FK506-binding protein 1 poses a problem of mixed chemistry: a hydrophobic pocket lined with aromatic rings is surrounded by a rim of charged side chains, prolines and exposed backbone. A binder has to fit the oily surfaces while compensating any polar groups it strips of water.

Target sequence: MGVTVENISAGDGKTFPQPGDSVTIHYVGTLLDGSKFDSSRDRGTPFVCRIGQGQVIRGWDEGVPQLSIGQKANLICTPDYAYGARGFPPVIPPNSTLKFEVELLKIN

Starting antibody Fv: VH: QVQLVQSGAEVKKPGASVKVSCKAFGYTSTNYAMHWVRQAPGQGLEWVGWISMNKPETRYAQKFQGRVTMTRDTSISTAYMELSRLRSDDTAVYYCARVNNVVSLEGLAYWGQGTMVTVSS VL: DIQMTQSPSSVSASVGDRVTIACQASQSISSYLNWYQQRPGKAPQLLIYKASILASGVPSRFSGSGSGTDFTLTINSLQPEDFATYYCQQDYSEPWTFGGGTKLEIK

The predicted pose of the binder on its target:
């Protein structure tokens, strides 16, 4: 409920982000119909943020700490863990479930 | 990093039109909107609307409906805002701006340098 | 439309002072409130988003608080570069709207 983590490939299984950690992530974001709305891979530069502090959508704040370094996974975020009824027009329609293929590259 | 570079200042007479451009550098155009915000001399900031850079979709504040047209040329990563039937109270600096990315909850993180549009008789 | 009311419209202060700027929304905007700094002749720059989170590169002397309708920007220990105009802005619903601005001047 909220965010579902579907493993794609294993990380180290030992090193997990803690609240306040800086994480470095590659991601590809899609709507449920498969249409891509954003990608750090297309930019060629990983995304860096502090996790667990509200800098990113709730689905990431709760989903990313479940990944170990090197892990690739899908984060499937329900609307209330993403942009809810508000959406983020025009990119994210109201009440959208978002899917992120994420790769956790680095912690701190 | 994204950099937004706008066209130069314009002087227009009442009743004319102006078209301001905003070219994005440093990030390949993807799913985002370019916002336009204006600021009359000595005044605050006023949201004009946005244009989607990958879909034929726009949103204009009601005040500008019927006078503003936003377009884009994705092959050169450029957005345009055209304002018609200009009045003296349209004199303002016009900014383009955009959010960082969808994952981040940031507001308008990137701003162009602004384009002064002066409407005088 | 959601109206954003800033106060004060201007404030005079000295380097080293602590300044507080208020912003009130005409209806609840949850925490969807951004603060921008605008130096004379320059474009606005994002300072704070989601009411309380510092944008990248913003000094820790800036802080934001609030939710619902009442929000505050605080600048601790003012520096010469902080003399500018500050705008709040809601991105809860369209049209996005800005406060009228607070001009911070050197005393």

Heavy-chain residues carry the prefix H:, light-chain residues L:, and target residues none, with numbering sequential along each chain. Every structure and change in binding here is computed by a model, and none is measured. Each variant is made from, and compared with, the best design so far, called the incumbent.

Q: H:V103, in CDR-H3, sits in the pocket against Y27, V56, W60 and F100, with a backbone hydrogen bond to I57. What does H:V103K do?

A: Computed binding goes down sharply, and the starting design stays. The lysine cannot be placed reliably, so its contacts are unknown. Burying a charge among hydrophobic side chains is the likely cost.

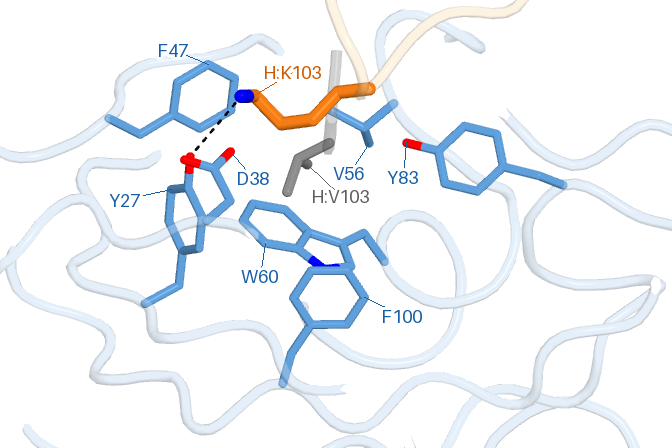
H:V103K, with the old side chain gray, the new one orange, and target residues including Y27, W60 and F100 blue. The close-ups each come from a single predicted structure, whose polar contacts are dashed; the discussion ignores those that don't recur across predictions.

Q: H:N31, in CDR-H1, touches F37 and hydrogen-bonds to the K36 backbone, while framework residue L:Y49 rests against Q55. How does H:N31F + L:Y49R fare?

A: It is a better predicted binder and becomes the incumbent. H:F31 lies against K36 and F37, and L:R49 hydrogen-bonds to the Q55 backbone, while H:L105 lets go of Q55 and V56. Either the added nonpolar surface or the new bond could be responsible.

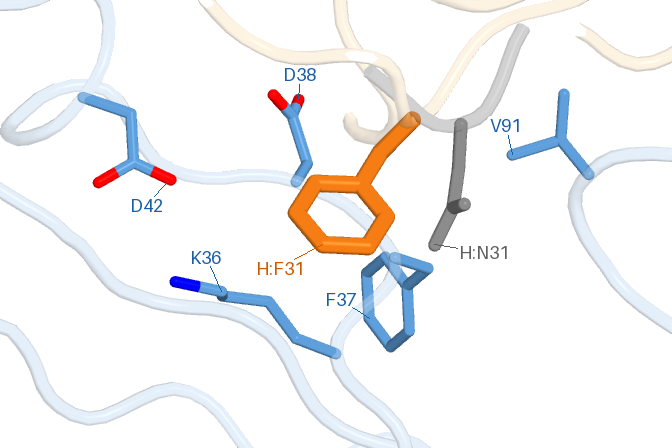
H:N31F beside target residues K36, F37 and D38.

Q: H:Y27, in CDR-H1, leans on R43 at the rim. What follows from H:Y27E?

A: The prediction is about level, so the swap is not kept. Glutamate retains the contact and forms a salt bridge with R43, but an exposed ion pair may only just repay the cost of shedding water.

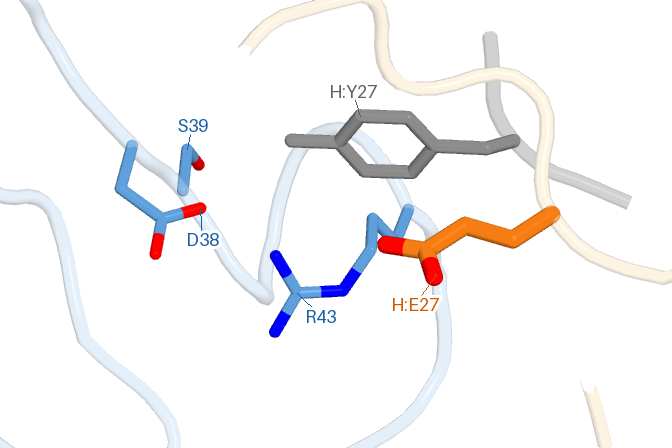
H:Y27E near target residues D38, S39 and R43.

Q: H:A33, in CDR-H1, meets P90, and H:S104, in CDR-H3, grazes F47, Q55 and Y83. What about H:A33W + H:S104W?

A: The pair comes out behind in the prediction and is dropped. H:W33 reaches P90 and V91, and L:Y32 gains F88, but H:W104 makes only glancing contacts. One or both rings may be too bulky to settle well.

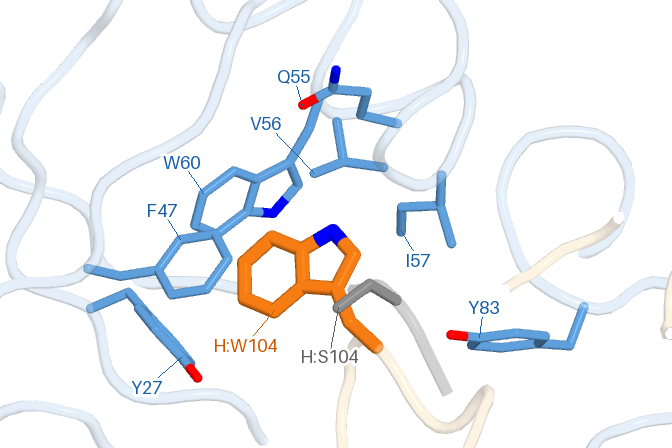
H:S104W among target residues F47, Q55, V56 and Y83.

Q: H:V103 now contacts F47, V56, W60 and F100 and bonds to the I57 backbone. Further along CDR-H3, H:E106 only brushes Y83 and F88. How does H:V103L + H:E106L compare?

A: Computed binding is essentially unchanged, and the incumbent stands. H:L103 touches Y27, F47, I57, W60 and F100 but loses V56 and the backbone bond, while H:L106 settles against F88. A loss and a gain may cancel, or both swaps may be neutral.

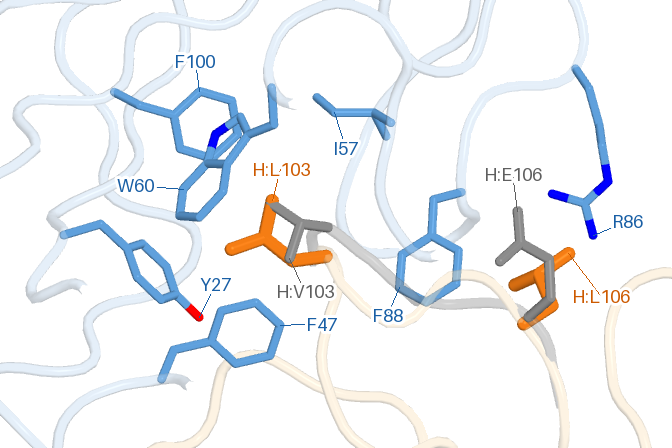
H:V103L + H:E106L with target residues including F47, W60, F88 and F100.

Q: H:L105, in CDR-H3, lies against Y83 and F88, and its backbone bonds to Y83. L:Y92, in CDR-L3, touches R86 and bonds to it through the backbone. What comes of H:L105F + L:Y92N?

A: This variant is predicted to bind more tightly, and both swaps carry forward. H:F105 spans Q55, V56, I57 and Y83, and H:V102 gains F88. L:N92 hardly reaches R86, but L:D91 forms a salt bridge with it. The flat ring plausibly covers this pocket wall better, though neither swap is tested alone.

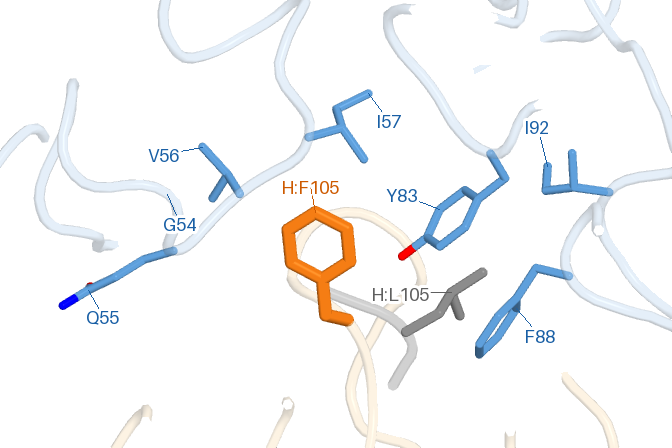
H:L105F with target residues Q55, V56, I57 and Y83.

Q: H:F31 covers K36 and F37. What happens with H:F31G?

A: The prediction scarcely moves, and phenylalanine stays. Glycine makes little contact, but neighbouring H:Y32 now touches and hydrogen-bonds to D38, which may make up for the missing ring.

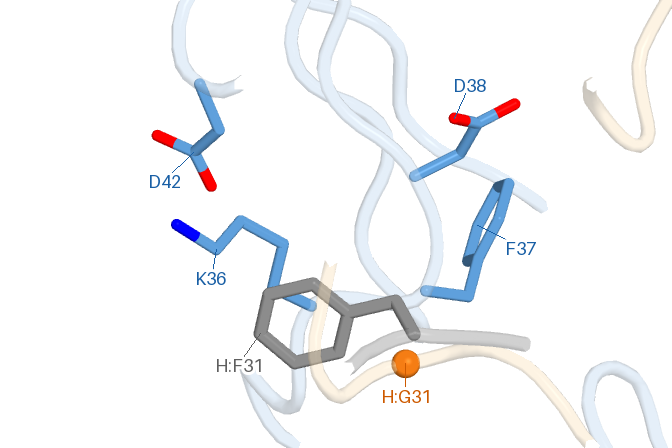
H:F31G beside target residues K36, F37 and D38.

Q: H:F105 lines the wall formed by Q55, V56, I57 and Y83, and L:I53, in CDR-L2, touches Q55. Where does H:F105L + L:I53L land?

A: It is a poorer predicted binder and is set aside. H:L105 returns to Y83 and F88, L:L53 shifts to G54, and H:V99 and H:V102 lose F88. Uncovering the wall is a likely cause, although the light-chain swap may contribute.

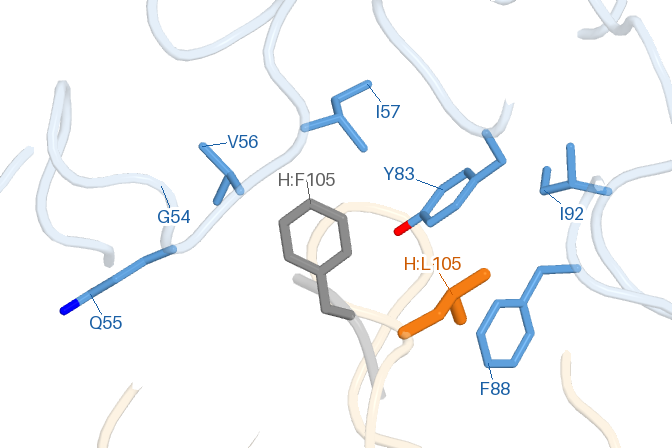
H:F105L with target residues Q55, V56, Y83 and F88.

Q: H:V103 nestles among Y27, V56, W60 and F100, bonded to the I57 backbone. What is the effect of H:V103M?

A: Computed binding goes down, so valine remains. Methionine trades V56 for F47, and its backbone bonds to D38 instead of I57. Next door, H:V102 loses F37 and its bond to Y83. The longer side chain suits the pocket chemically but seems to displace the loop tip.

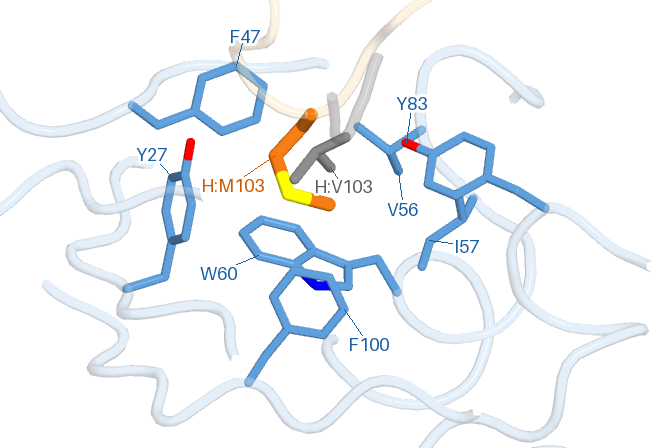
H:V103M among target residues Y27, F47, W60 and F100.

Q: H:F31 rests on K36 and F37, and H:E57, in CDR-H2, skims P90. How does H:F31K + H:E57Y do?

A: It is predicted to bind more weakly and is discarded. H:K31 keeps only F37, and H:Y57 finds no lasting partner, although H:Y32 gains D38. Since glycine is tolerated at H:31, ring loss alone is an unlikely explanation. A positive charge near K36, or the swap at H:57, may be the cost.

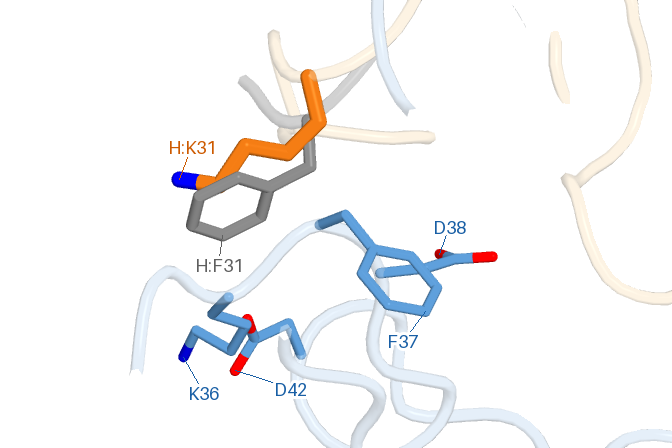
H:F31K near target residues K36, F37 and D38.

Q: H:F105 contacts Q55, V56, I57 and Y83. What does H:F105P bring?

A: The variant comes out behind in the prediction, leaving the incumbent in place. Proline touches only Y83 and F88, and both the H:V103 bond to I57 and the L:D91 salt bridge disappear. It probably covers too little wall while also constraining the loop backbone.

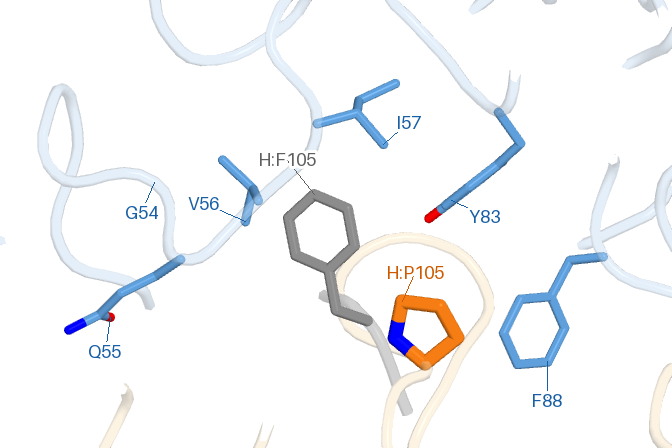
H:F105P with target residues Q55, I57, Y83 and F88.

Q: H:E106 makes only faint contact with F88. How does H:E106Y turn out?

A: Computed binding goes up, making this the incumbent. Tyrosine lies against F88 and P89 and hydrogen-bonds to the P89 backbone, while elsewhere H:Y32 engages D38 and R43. A ring with a polar tip seems to suit this nonpolar loop and its backbone better than a carboxylate does.

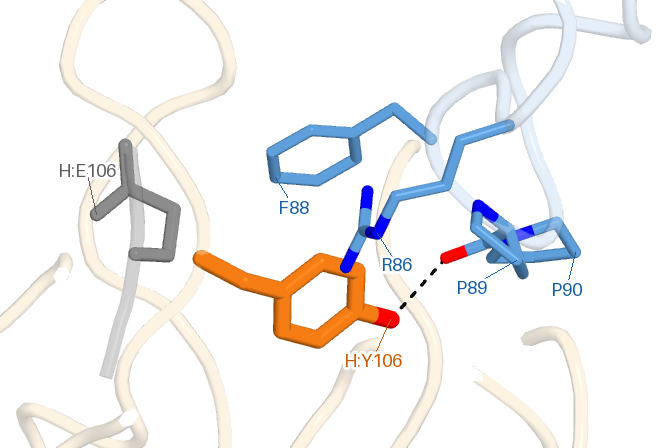
H:E106Y beside target residues R86, F88, P89 and P90.

Q: H:V103 touches Y27, V56, W60 and F100, and its backbone now bonds to both I57 and Y83. What does H:V103L do alone?

A: The result is a poorer predicted binder, and valine is retained. Leucine keeps the backbone bonds but, like methionine, exchanges V56 for F47, and H:Y32 loses D38 and R43. The pocket appears to prefer valine's compact shape. In the earlier pair, H:E106L may have masked this cost.

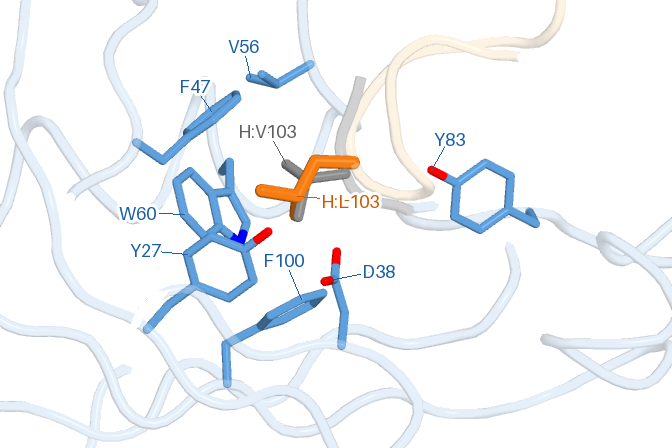
H:V103L among target residues Y27, F47, V56 and W60.

Q: H:S104 lightly brushes F47, Q55, V56 and Y83. What results from H:S104M?

A: The design is predicted to bind more weakly, so serine stays. Methionine makes firmer contact with F47, but H:Y32 disengages from D38 and R43. Together with the earlier tryptophan variant, this suggests that bulk here disturbs the wider fit.

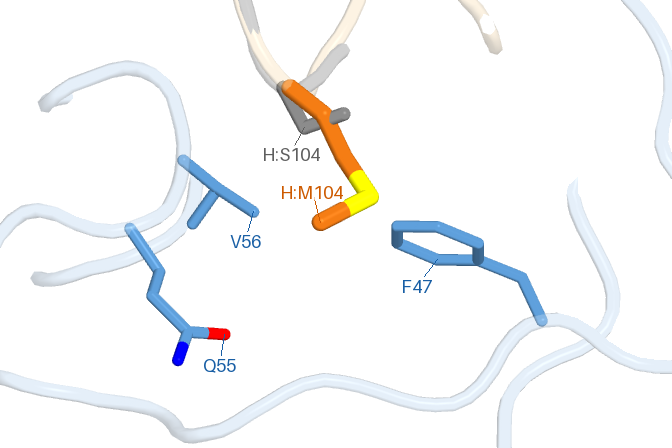
H:S104M near target residues F47, Q55 and V56.

Q: H:Y27 lies against D42 and R43. H:F105 covers Q55, V56, I57 and Y83, with a backbone bond to Y83. What is the outcome of H:Y27H + H:F105V?

A: It comes out far behind in the prediction and is rejected. Both new side chains make only marginal contact, and H:Y32 loses D38 and R43. Valine is probably too short to span the pocket wall, though histidine's share of the loss cannot be separated.

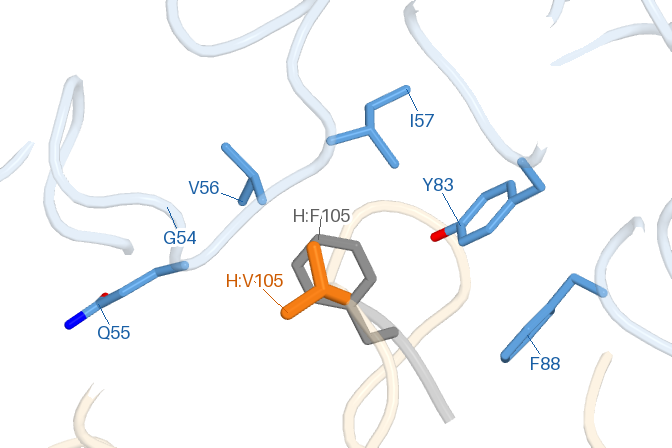
H:F105V with target residues G54, Q55, V56 and Y83.

Q: H:F31 now touches K36, F37 and D38, while H:F105 holds the same stretch of wall. How does H:F31W + H:F105Y perform?

A: Computed binding goes down steeply, and neither swap is kept. H:W31 retains K36 and F37, but H:Y105 holds only Y83, and H:Y32 again loses D38 and R43. The added hydroxyl may fit badly against the wall, or the larger tryptophan may unsettle CDR-H1.

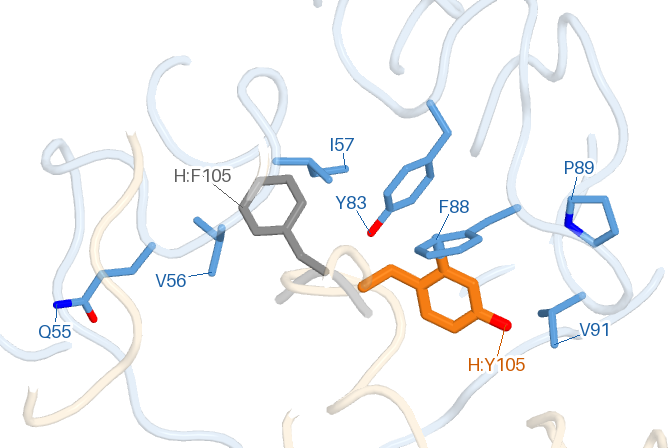
H:F105Y with target residues Q55, V56, I57 and Y83.

Q: In the incumbent, L:R49 has no persistent contact with the target. What happens on restoring tyrosine with L:R49Y?

A: This is a much poorer predicted binder, so arginine remains. Tyrosine only grazes Q55, while H:F105 loses its backbone bond to Y83 and H:Y106 loses P89. Direct contacts at L:49 do not explain so large a drop. Arginine may help hold CDR-H3 in position.

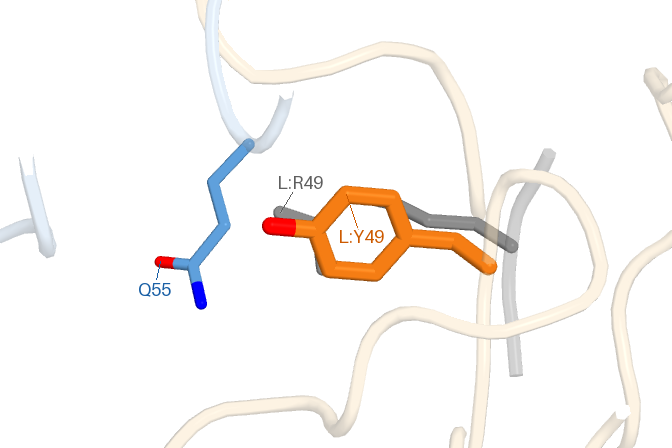
L:R49Y near target residue Q55.

Q: H:Y27 rests against D42 and R43. What does H:Y27G do?

A: The variant comes out ahead in the prediction and becomes the incumbent. Glycine makes no lasting target contact and nothing is gained elsewhere, so the contacts leave this unexplained. Less bulk or a freer backbone might let CDR-H1 sit with less strain.

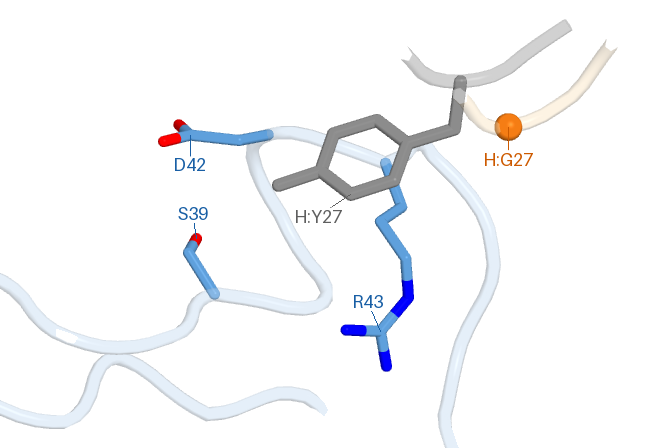
H:Y27G near target residues S39, D42 and R43.

The best design overall carries H:Y27G + H:N31F + H:L105F + H:E106Y + L:Y49R + L:Y92N. It is predicted to bind far more tightly than the starting antibody, and its interface is modelled with confidence.

Final sequence: VH: QVQLVQSGAEVKKPGASVKVSCKAFGGTSTFYAMHWVRQAPGQGLEWVGWISMNKPETRYAQKFQGRVTMTRDTSISTAYMELSRLRSDDTAVYYCARVNNVVSFYGLAYWGQGTMVTVSS VL: DIQMTQSPSSVSASVGDRVTIACQASQSISSYLNWYQQRPGKAPQLLIRKASILASGVPSRFSGSGSGTDFTLTINSLQPEDFATYYCQQDNSEPWTFGGGTKLEIK

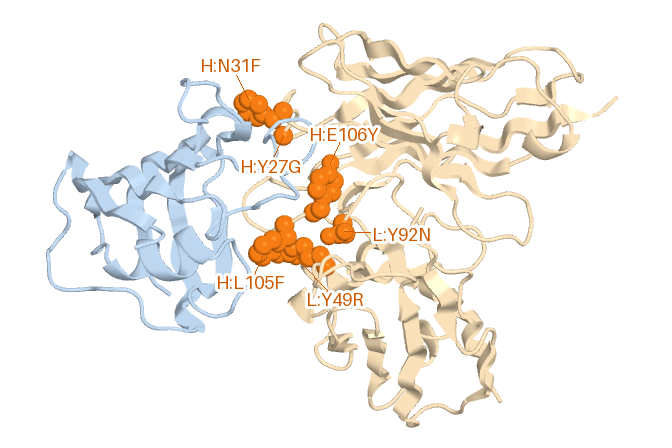
The whole final complex, with the target pale blue, the binder pale orange, and side chains that differ from the start as orange spheres.

Against this target, the predictions favor a closely fitted, hydrophobic CDR-H3 tip. Compact valine at H:103 occupies the aromatic pocket beside H:V102, and their backbones supply hydrogen bonds to D38, I57 and Y83. A small residue suits H:104. Phenylalanine at H:105 covers the wall from Q55 to I57, although most of the evidence for it comes from paired swaps. Tyrosine at H:106 offers a ring to F88 and P89 and a hydrogen bond to the P89 backbone.

Around the rim, the favored design pairs H:Y32 with D38 and R43, L:D91 with R86, and H:W50 with P89 and P90. Arginine is preferred at L:49 and glycine at H:27, though neither holds the target directly, while the ring at H:31 appears dispensable.

The predictions argue against a charge or a longer side chain at H:103, bulk at H:104, replacing phenylalanine at H:105, and tyrosine at L:49. They also warn against trusting a new contact in isolation, since several variants that gain one lose others nearby and end up as poorer predicted binders.